Designing a minibinder against a Brochothrix DUF1149 family protein

This site asks a binder to handle different kinds of chemistry at once. It has strand edges whose backbones need hydrogen-bond partners, and a nonpolar patch bordered by acidic and basic side chains. The target is a DUF1149 family protein from Brochothrix, possibly just one domain of it, and the binder has 73 residues. All structures and effects on binding described here are computed predictions, not measurements.

Target sequence: MQINRSEIKVETFNFSTPEKQFEKTTPTIETNIIELAPVGTDDNEMFKKGKICRLELSFDIQLEDFKVVGKISRMVQFVDYFEAVNEIDAAIVRELTEALLDYVQRMTYDVTEIAFDKPGYKLQFEANN

Starting binder: QRENRYYNANDEEVEADEEFADLAYELYIALLEAEAEGGEEELPELEVKVNGVTFKVKAVGTTTNTYKLVEVQ

Here is the predicted structure of the unmutated complex.
Amino acid sequence: MQINRSEIKVETFNFSTPEKQFEKTTPTIETNIIELAPVGTDDNEMFKKGKICRLELSFDIQLEDFKVVGKISRMVQFVDYFEAVNEIDAAIVRELTEALLDYVQRMTYDVTEIAFDKPGYKLQFEANN
Amino acid sequence: QRENRYYNANDEEVEADEEFADLAYELYIALLEAEAEGGEEELPELEVKVNGVTFKVKAVGTTTNTYKLVEVQ
């Protein structure tokens, strides 16, 4: 399956540190695959070339020493695919999703390295099934 | 530095279709504007303009997955 991919966009990324320590919370880490379709008469031919989706990742991660909150997204098109989006091969969805999670991991590592003047914090994620 | 190649580091995995890239950018902008204006829970129809042509788009389905934090080092 051919997949057209936009650039990944970091919509927001908010890093903060506490005066003493944050109270640790259960992280929120969520991906959404949102199918977009034209309303009424089709005026853009790209929608006829395959389903177009917004892939977004929302995160709110509060640990004792820092907090990172934000949203990352990209647009994807599954070329010549017209079936239900929730039936797309899980391996493909995982690859697309892991790219967004990688951005969170890298940004958090870099910002904590700078802010704390030591090797950064390396977040690791596991899917809930 | 350079005009359009933002993934020269990827082997040969991803080549952005320019027509798709234009549409994707305008969809992204429209979604950002809707989020900034609303704060409401209903997603309105988005008005999008690509190459001088205006049309409307809506979300027709959402699939959600969640993750947990396993390890911090």
């Amino acid at each position: 399956m051919q997949i057209n991919r936009s650039e990944i966009k970091v919509e927001t990324f908010n890093f903060s540190t506490p005066e003493k320590q944050f109270e640790k919370t259960t992280p929120t880490i969520e991906t959404n695959i949102i199918e977009l379709a034209p309303v009424g008469t089709d005026d853009n031919e790209m929608f006829k070339k395959g389903k177009i989706c917004r892939l977004e990742l929302s995160f709110d991660i509060q640990l004792e020493d820092f907090k990172v909150v934000g949203k990352i997204s990209r647009m994807v098109q599954f070329v010549d695919y017209f079936e239900a989006v929730n039936e797309i091969d899980a391996a493909i969805v995982r690859e697309l999703t892991e790219a967004l999670l990688d951005y969170v991991q890298r940004m958090t590592y870099d910002v904590t390295e700078i802010a704390f003047d030591k090797p950064g914090y390396k977040l690791q994620f596991e899917a809930n099934n | 530095q350079r005009e359009n190649r933002y993934y020269n580091a990827n082997d040969e995995e991803v080549e952005a279709d320019e027509e798709f890239a234009d549409l994707a950018y305008e969809l992204y902008i429209a979604l950002l504007e809707a989020e900034a204006e609303g704060g409401e829970e209903e997603l309105p129809e988005l008005e999008v303009k690509v190459n001088g042509v205006t049309f409307k788009v809506k979300a027709v389905g959402t699939t959600t997955n969640t993750y947990k934090l396993v390890e911090v080092q």

The binder lays its first helix across the patch around target Met46, Phe47 and Met75. Its long second strand pairs with the target backbone between Ile29 and Val39, then between Lys122 and Asn128. Mutations are always in the binder, and each mutant is compared with the parent, the best design up to that point.

1. Phe20Leu/Val57Ala comes out far behind in the prediction. In the parent, helix residue Phe20 sits among target Met46, Ile52, Met75 and Val76, while strand residue Val57 meets target Leu36 and Phe47. The mutant cannot be placed reliably on the target. Shrinking both side chains probably leaves the nonpolar patch underfilled, though their shares cannot be separated.

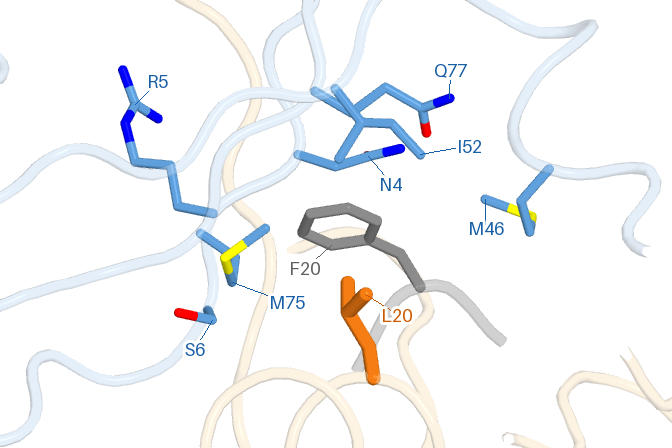
Phe20Leu, with the mutant laid onto the parent's pose, near target Met46, Ile52 and Met75; in the close-ups the old side chain is gray, the new one orange and target residues blue. Dashes in these pictures mark polar contacts in a single prediction; the text goes by what most predictions agree on, which may be fewer bonds.

2. Phe55His/Tyr67Met gives a predicted loss. On the strand, Phe55 touches target Asp43, Asn44 and Phe47, but the smaller, more polar histidine keeps only Asn44. Met67 preserves the backbone bond to target Ile29 and most of the tyrosine's neighbors, trading Thr31 for Phe125. The lost aromatic contact at position 55 is a plausible cause.

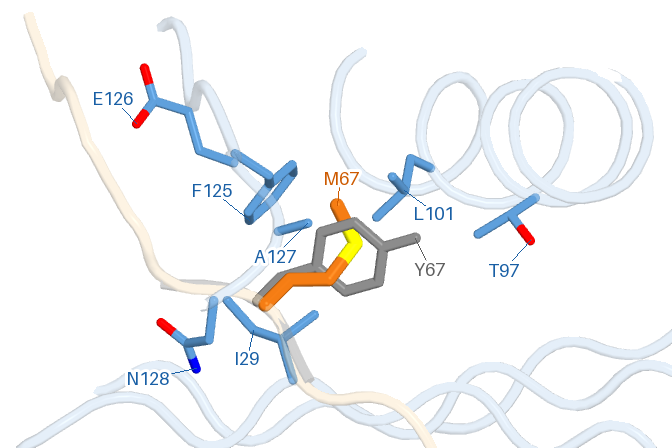
Tyr67Met among target Ile29, Leu101, Phe125 and Ala127.

3. Leu23Met/Phe55Tyr falls behind in the prediction. Met23 on the helix still lies against target Met46 and Phe47 but gives up Asn44. Tyr55 keeps target Asn44 and Phe47 and loses Asp43. Both changes are conservative, so the fit around this target loop may depend on exact shape.

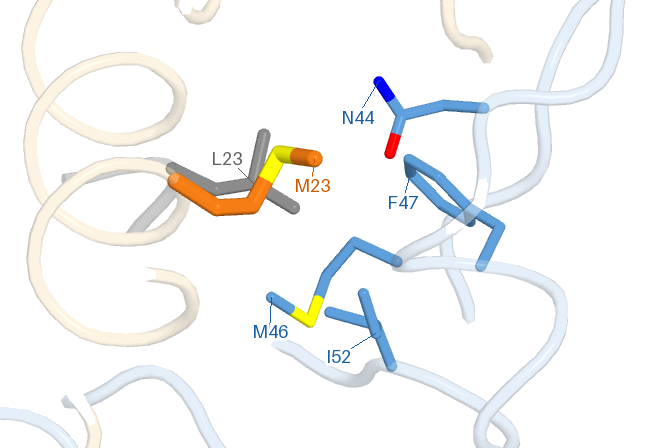
Leu23Met beside target Asn44, Met46 and Phe47.

4. Tyr6Asp/Glu71Arg yields a predicted gain. Loop position 6 has no lasting contact with the target as either residue. Near the strand's end, Arg71 keeps the backbone bond to target Gln124 and adds another hydrogen bond to it, while binder Lys68 loses its salt bridge to target Glu126. Arginine's long, hydrogen-donating side chain may suit the glutamine, although neither mutation is tested alone. This mutant becomes the parent.

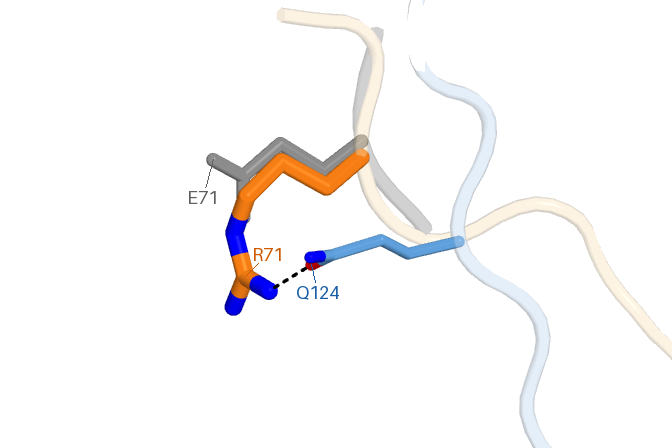
Glu71Arg next to target Gln124.

5. Ala16Ile/Leu31Ile comes out ahead in the prediction. Ala16, in a loop, only grazes target Met46, and Ile16 has no regular partner. On the helix, Ile31 rests against target Arg54 just as leucine does. The contacts do not explain the gain. Both mutations join Asp6 and Arg71 in the new parent.

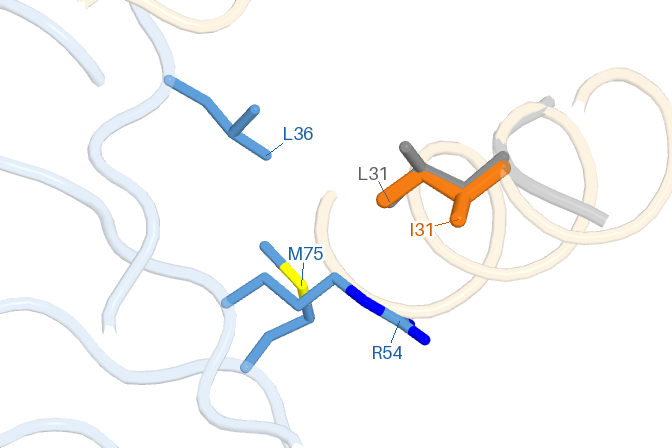
Leu31Ile near target Leu36, Arg54 and Met75.

6. Asp17Ser/Val70Ile leaves the prediction about level, and the parent stays. Serine gives up the loop aspartate's faint contact with target Asn4 and Met46. Ile70 keeps the backbone bond to target Gln124 and still meets Glu126, though not Phe125. Binder Lys68 regains its salt bridge to target Glu126 without a net benefit.

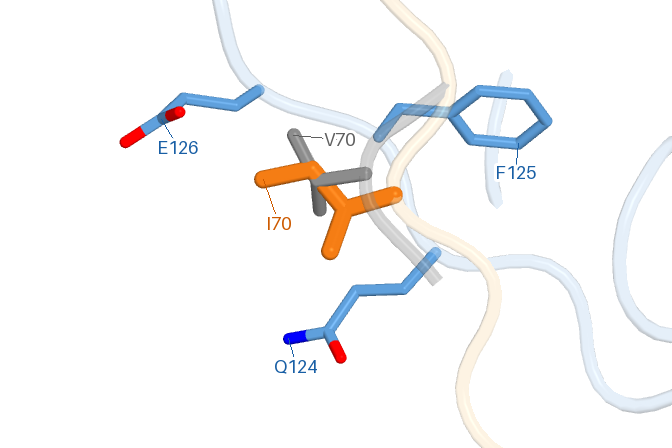
Val70Ile alongside target Gln124, Phe125 and Glu126.

7. Leu27Phe/Glu45Ala brings a large predicted loss. Helix residue Leu27 contacts target Leu36 and Met75, and phenylalanine also reaches Phe47 and Ile52. However, binder Leu23 loses target Asn44 and Phe47, and binder Leu32 loses target Glu11, suggesting that the ring unsettles the helix. Ala45 also drops a loop contact with target Val39, which may contribute.

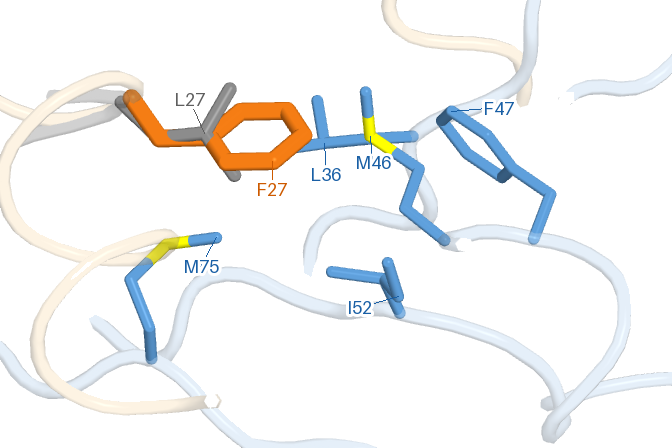
Leu27Phe among target Leu36, Phe47, Ile52 and Met75.

8. With Phe20Tyr/Val60Asn, the design drops far behind in the prediction. Tyr20 retains target Asn4, Met46 and Gln77 but loses Arg5, Ile52, Met75 and Val76. Binder Leu23 and Val57 shed contacts too. Asn60 keeps the valine's partners, target Glu35 and Ala37. This points toward position 20, where the nonpolar pocket may not accommodate a hydroxyl.

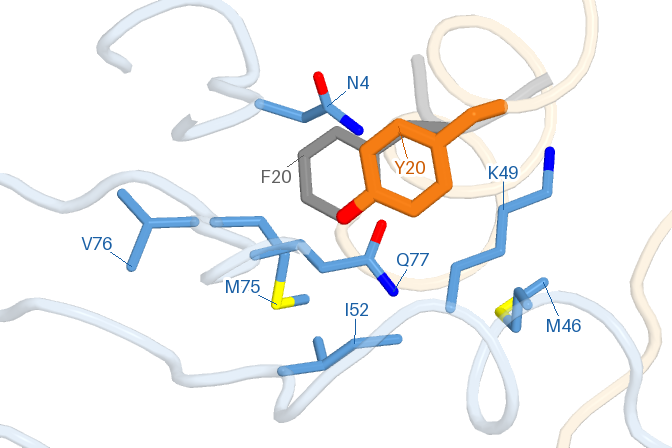
Phe20Tyr with target Asn4, Met46, Ile52, Met75 and Gln77.

9. Asp17Ser/Glu33Lys makes no real difference to the prediction, so neither mutation is kept. Ser17 again stays clear of the target, and helix position 33 has no consistent partner with either charge. Both positions seem peripheral to the interface.

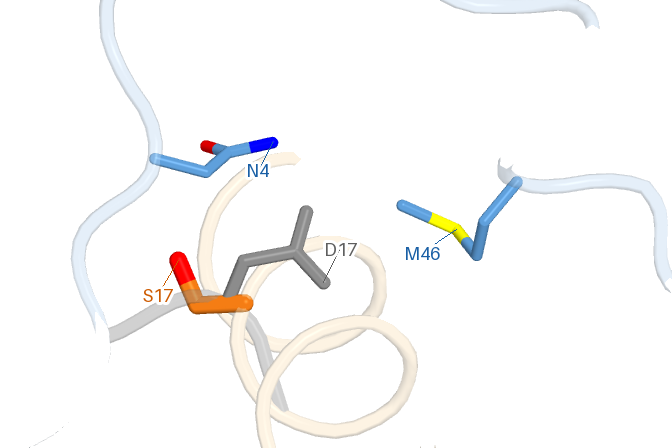
Asp17Ser near target Asn4 and Met46.

10. Thr62Val/Asn65Gln finishes roughly even with the parent in the prediction and is not retained. Val62, similar in shape to threonine, keeps the strand's contacts with target Asn32 and Ile34. Gln65 preserves the backbone bond to target Thr31 and adds a hydrogen bond to the backbone of Asn128. That bond may merely replace one to water.

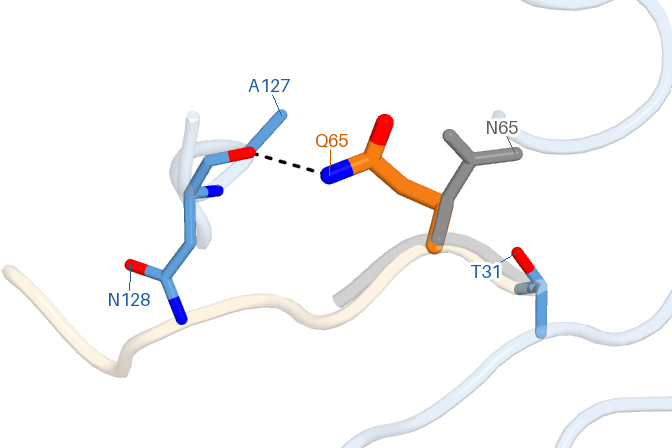
Asn65Gln with target Thr31, Ala127 and Asn128.

11. For Phe20Arg/Glu35Pro, the predicted loss is large. No dependable binding arrangement emerges. Arginine brings a charge to the pocket that Phe20 fills. Proline, which tends to disrupt helices, removes the glutamate that forms salt bridges with target Arg54 and Lys71, albeit close to the acidic Glu11 and Glu56. Either mutation could be enough.

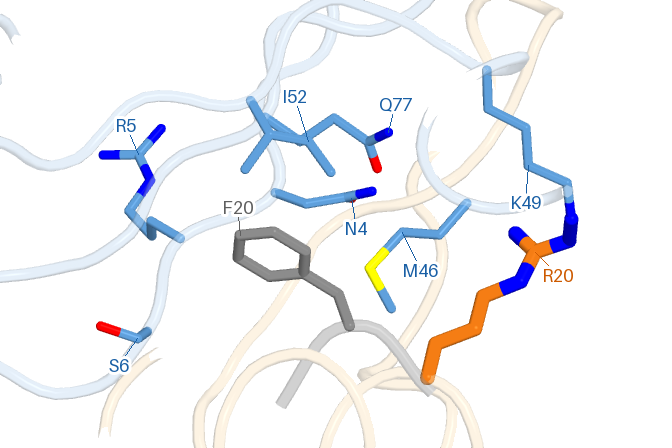
Phe20Arg near target Asn4, Arg5, Met46, Ile52 and Gln77.

12. Glu3Leu/Val70Ile leaves predicted binding essentially unchanged, and the parent stands. Loop position 3 has no persistent target contact before or after. This time Ile70 keeps all of the valine's neighbors, target Gln124, Phe125 and Glu126. Together with mutant 6, this suggests that either beta-branched side chain suits this strand position.

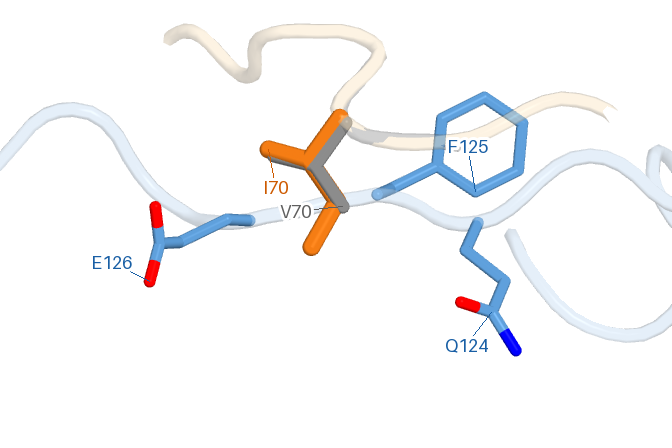
Val70Ile against target Gln124, Phe125 and Glu126.

13. Phe20Gln/Thr66Leu ends up far behind in the prediction. The complex is too uncertain for its contacts to be read. Glutamine offers a polar amide to target Met46, Ile52 and Met75 in place of a ring. Leucine removes the hydroxyl from Thr66, a strand residue hydrogen-bonded to target Asn128. Both are plausible liabilities.

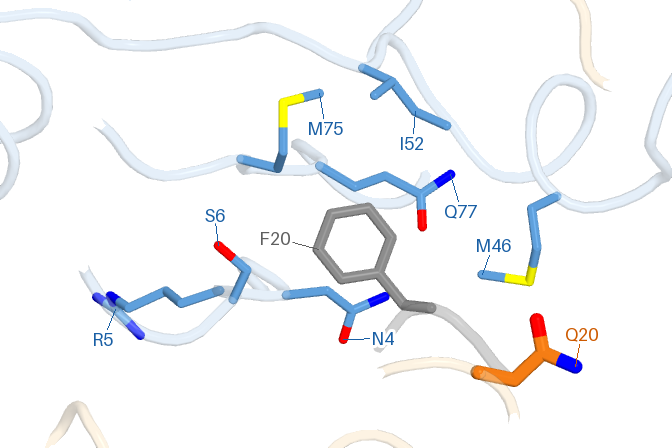
Phe20Gln, with the mutant laid onto the parent's pose, near target Met46, Ile52 and Met75.

14. A predicted loss follows from Phe55Met/Lys58Leu. Met55 keeps target Asn44 and Phe47 and exchanges Asp43 for Pro38, while binder Leu23 slips away from target Asn44. Leu58 reproduces the lysine's backbone bond to target Ala37 and its contact with Val39. A flexible chain at position 55 may be a poor substitute for a flat ring.

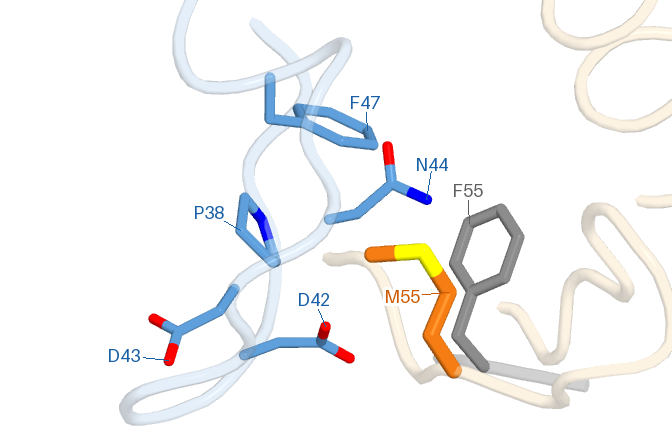
Phe55Met with target Pro38, Asp43, Asn44 and Phe47.

15. Ile31Leu/Phe55Ile comes out behind in the prediction. Leu31, the starting residue, still meets target Arg54. Ile55 touches target Asn44 and Phe47 but misses Asp43, and binder Leu23 again loses target Asn44. Every replacement of Phe55 shares these two losses, suggesting that phenylalanine fits this loop best, though the reversal at position 31 may also count.

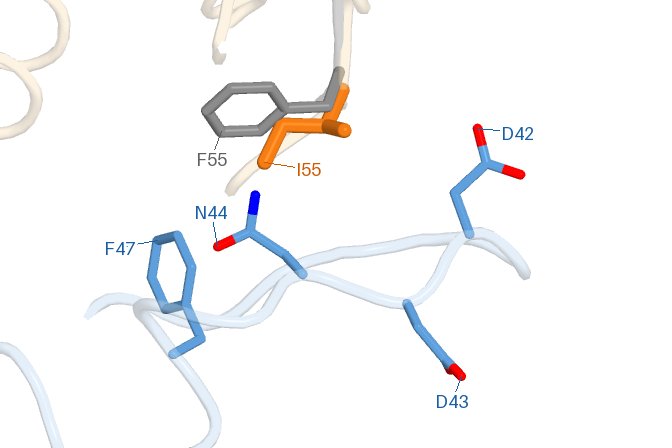
Phe55Ile beside target Asp43, Asn44 and Phe47.

16. Ile31Leu/Asn65Glu produces a predicted loss. Leu31 keeps target Arg54, and Glu65 keeps the backbone bond to target Thr31. Elsewhere, small contacts shift: binder Leu32 leaves target Glu11, and binder Tyr67 leaves target Thr31. No clear cause emerges. Both mutants that restore Leu31 fall behind, which hints that isoleucine contributes to the gain in mutant 5.

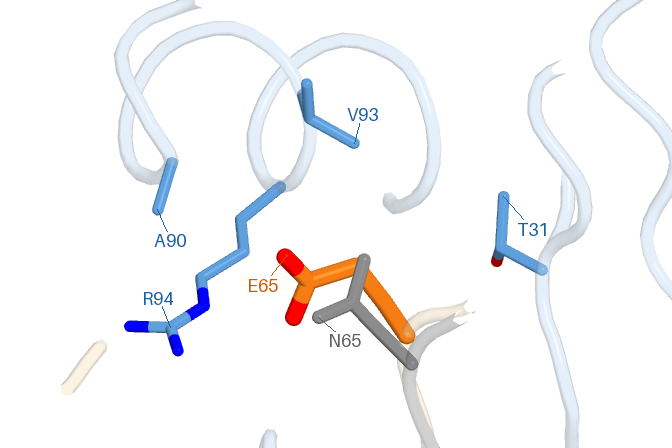
Asn65Glu near target Thr31, Val93 and Arg94.

17. Asp17Ser/Thr66Leu shows a large predicted loss. Leu66 keeps its backbone bond to target Asn128 but loses the additional hydrogen bond, and lies against target Thr31 and Val93. Farther off, binder Glu35 loses its salt bridge to target Arg54, and binder Val57 leaves target Leu36. Ser17 again has no partner and appears harmless in mutants 6 and 9, so Leu66 is the likely cause, perhaps by shifting the strand.

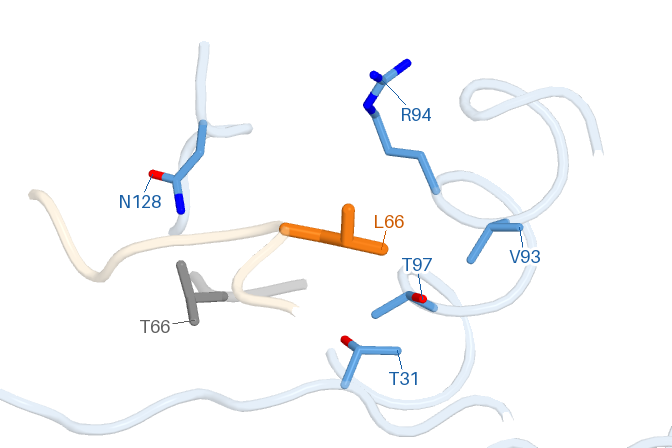
Thr66Leu, with the parent laid onto the mutant's pose, near target Thr31, Val93 and Asn128.

18. Leu27Trp/Val70Tyr trails the parent by a wide margin in the prediction. Despite its size, Trp27 reaches only the leucine's partners, target Leu36 and Met75. Tyr70 keeps target Gln124 and Glu126 but loses Phe125. Binder helix residues Leu23, Leu32 and Glu35 lose target Asn44, Glu11 and Arg54, respectively. As in mutant 7, a ring at position 27 may crowd the helix.

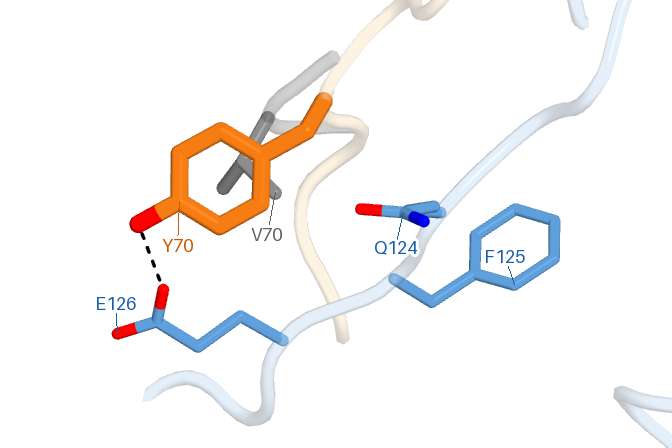
Val70Tyr beside target Gln124, Phe125 and Glu126.

19. Glu19Trp/Ala59Met results in a large predicted loss. Trp19 on the helix still touches target Met46 but cannot form the glutamate's salt bridge with Lys49. Met59 presses against target Ile34 and Leu36, which the strand's alanine only brushes. Binder Glu35 also loses its salt bridge to target Arg54. The missing charge, the added bulk or both could be responsible.

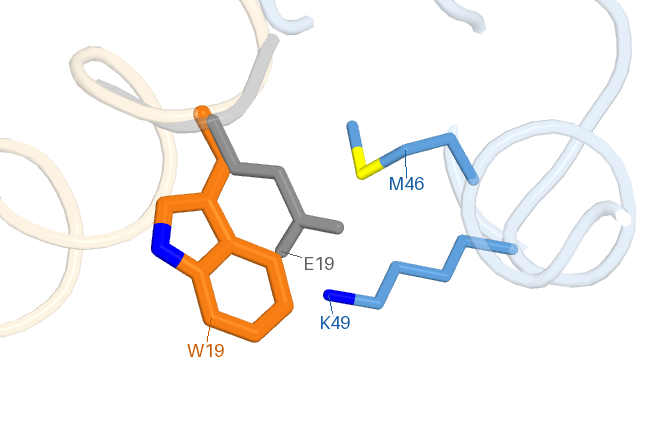
Glu19Trp next to target Met46 and Lys49.

The best design overall is mutant 5, which carries Tyr6Asp/Ala16Ile/Leu31Ile/Glu71Arg. It comes out ahead of the starting binder in the prediction, with a confidently modelled interface. The extra Arg71 hydrogen bond seen in mutant 4 is absent from this model, so it is an uncertain explanation for that earlier gain.

Final binder: QRENRDYNANDEEVEIDEEFADLAYELYIAILEAEAEGGEEELPELEVKVNGVTFKVKAVGTTTNTYKLVRVQ

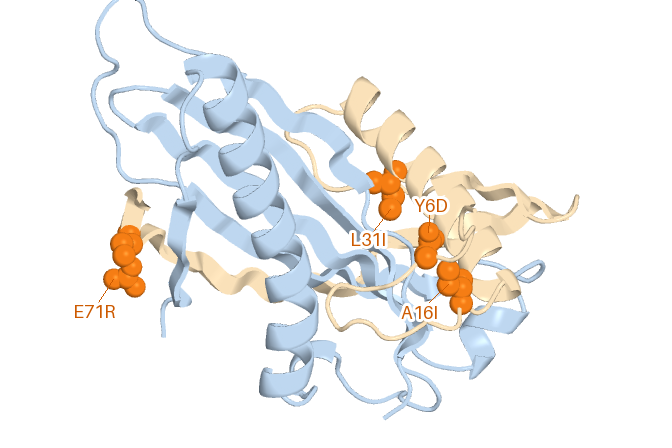
The final complex, with the target pale blue, the binder pale orange and side chains that differ from the start as orange spheres.

For this target, the predictions favor a closely fitted nonpolar core beside a long run of backbone hydrogen bonds. Because the mutations come in pairs, preferences at single positions are inferences. On the binder's helix, they favor Phe20 in the pocket around target Met46, Ile52 and Met75, supported by Leu23 and Leu27. Glu19 and Glu35 supply acidic partners for target Lys49, Arg54 and Lys71. On the binder's strand, they favor Phe55 and Val57 against target Phe47, a small residue at 59, and Thr66 facing target Asn128. Ile31 and Arg71 are worth keeping, along with their companions Ile16 and Asp6.

Binder positions 3, 17 and 33 appear tolerant, as do conservative changes at 62, 65 and 70. The predictions argue against smaller or more polar residues at 20, any tested replacement at 55, aromatic rings at 27 and leucine at 66. Larger side chains can add local contacts while contacts elsewhere disappear, so each one should be judged by how well the whole helix and strand stay seated.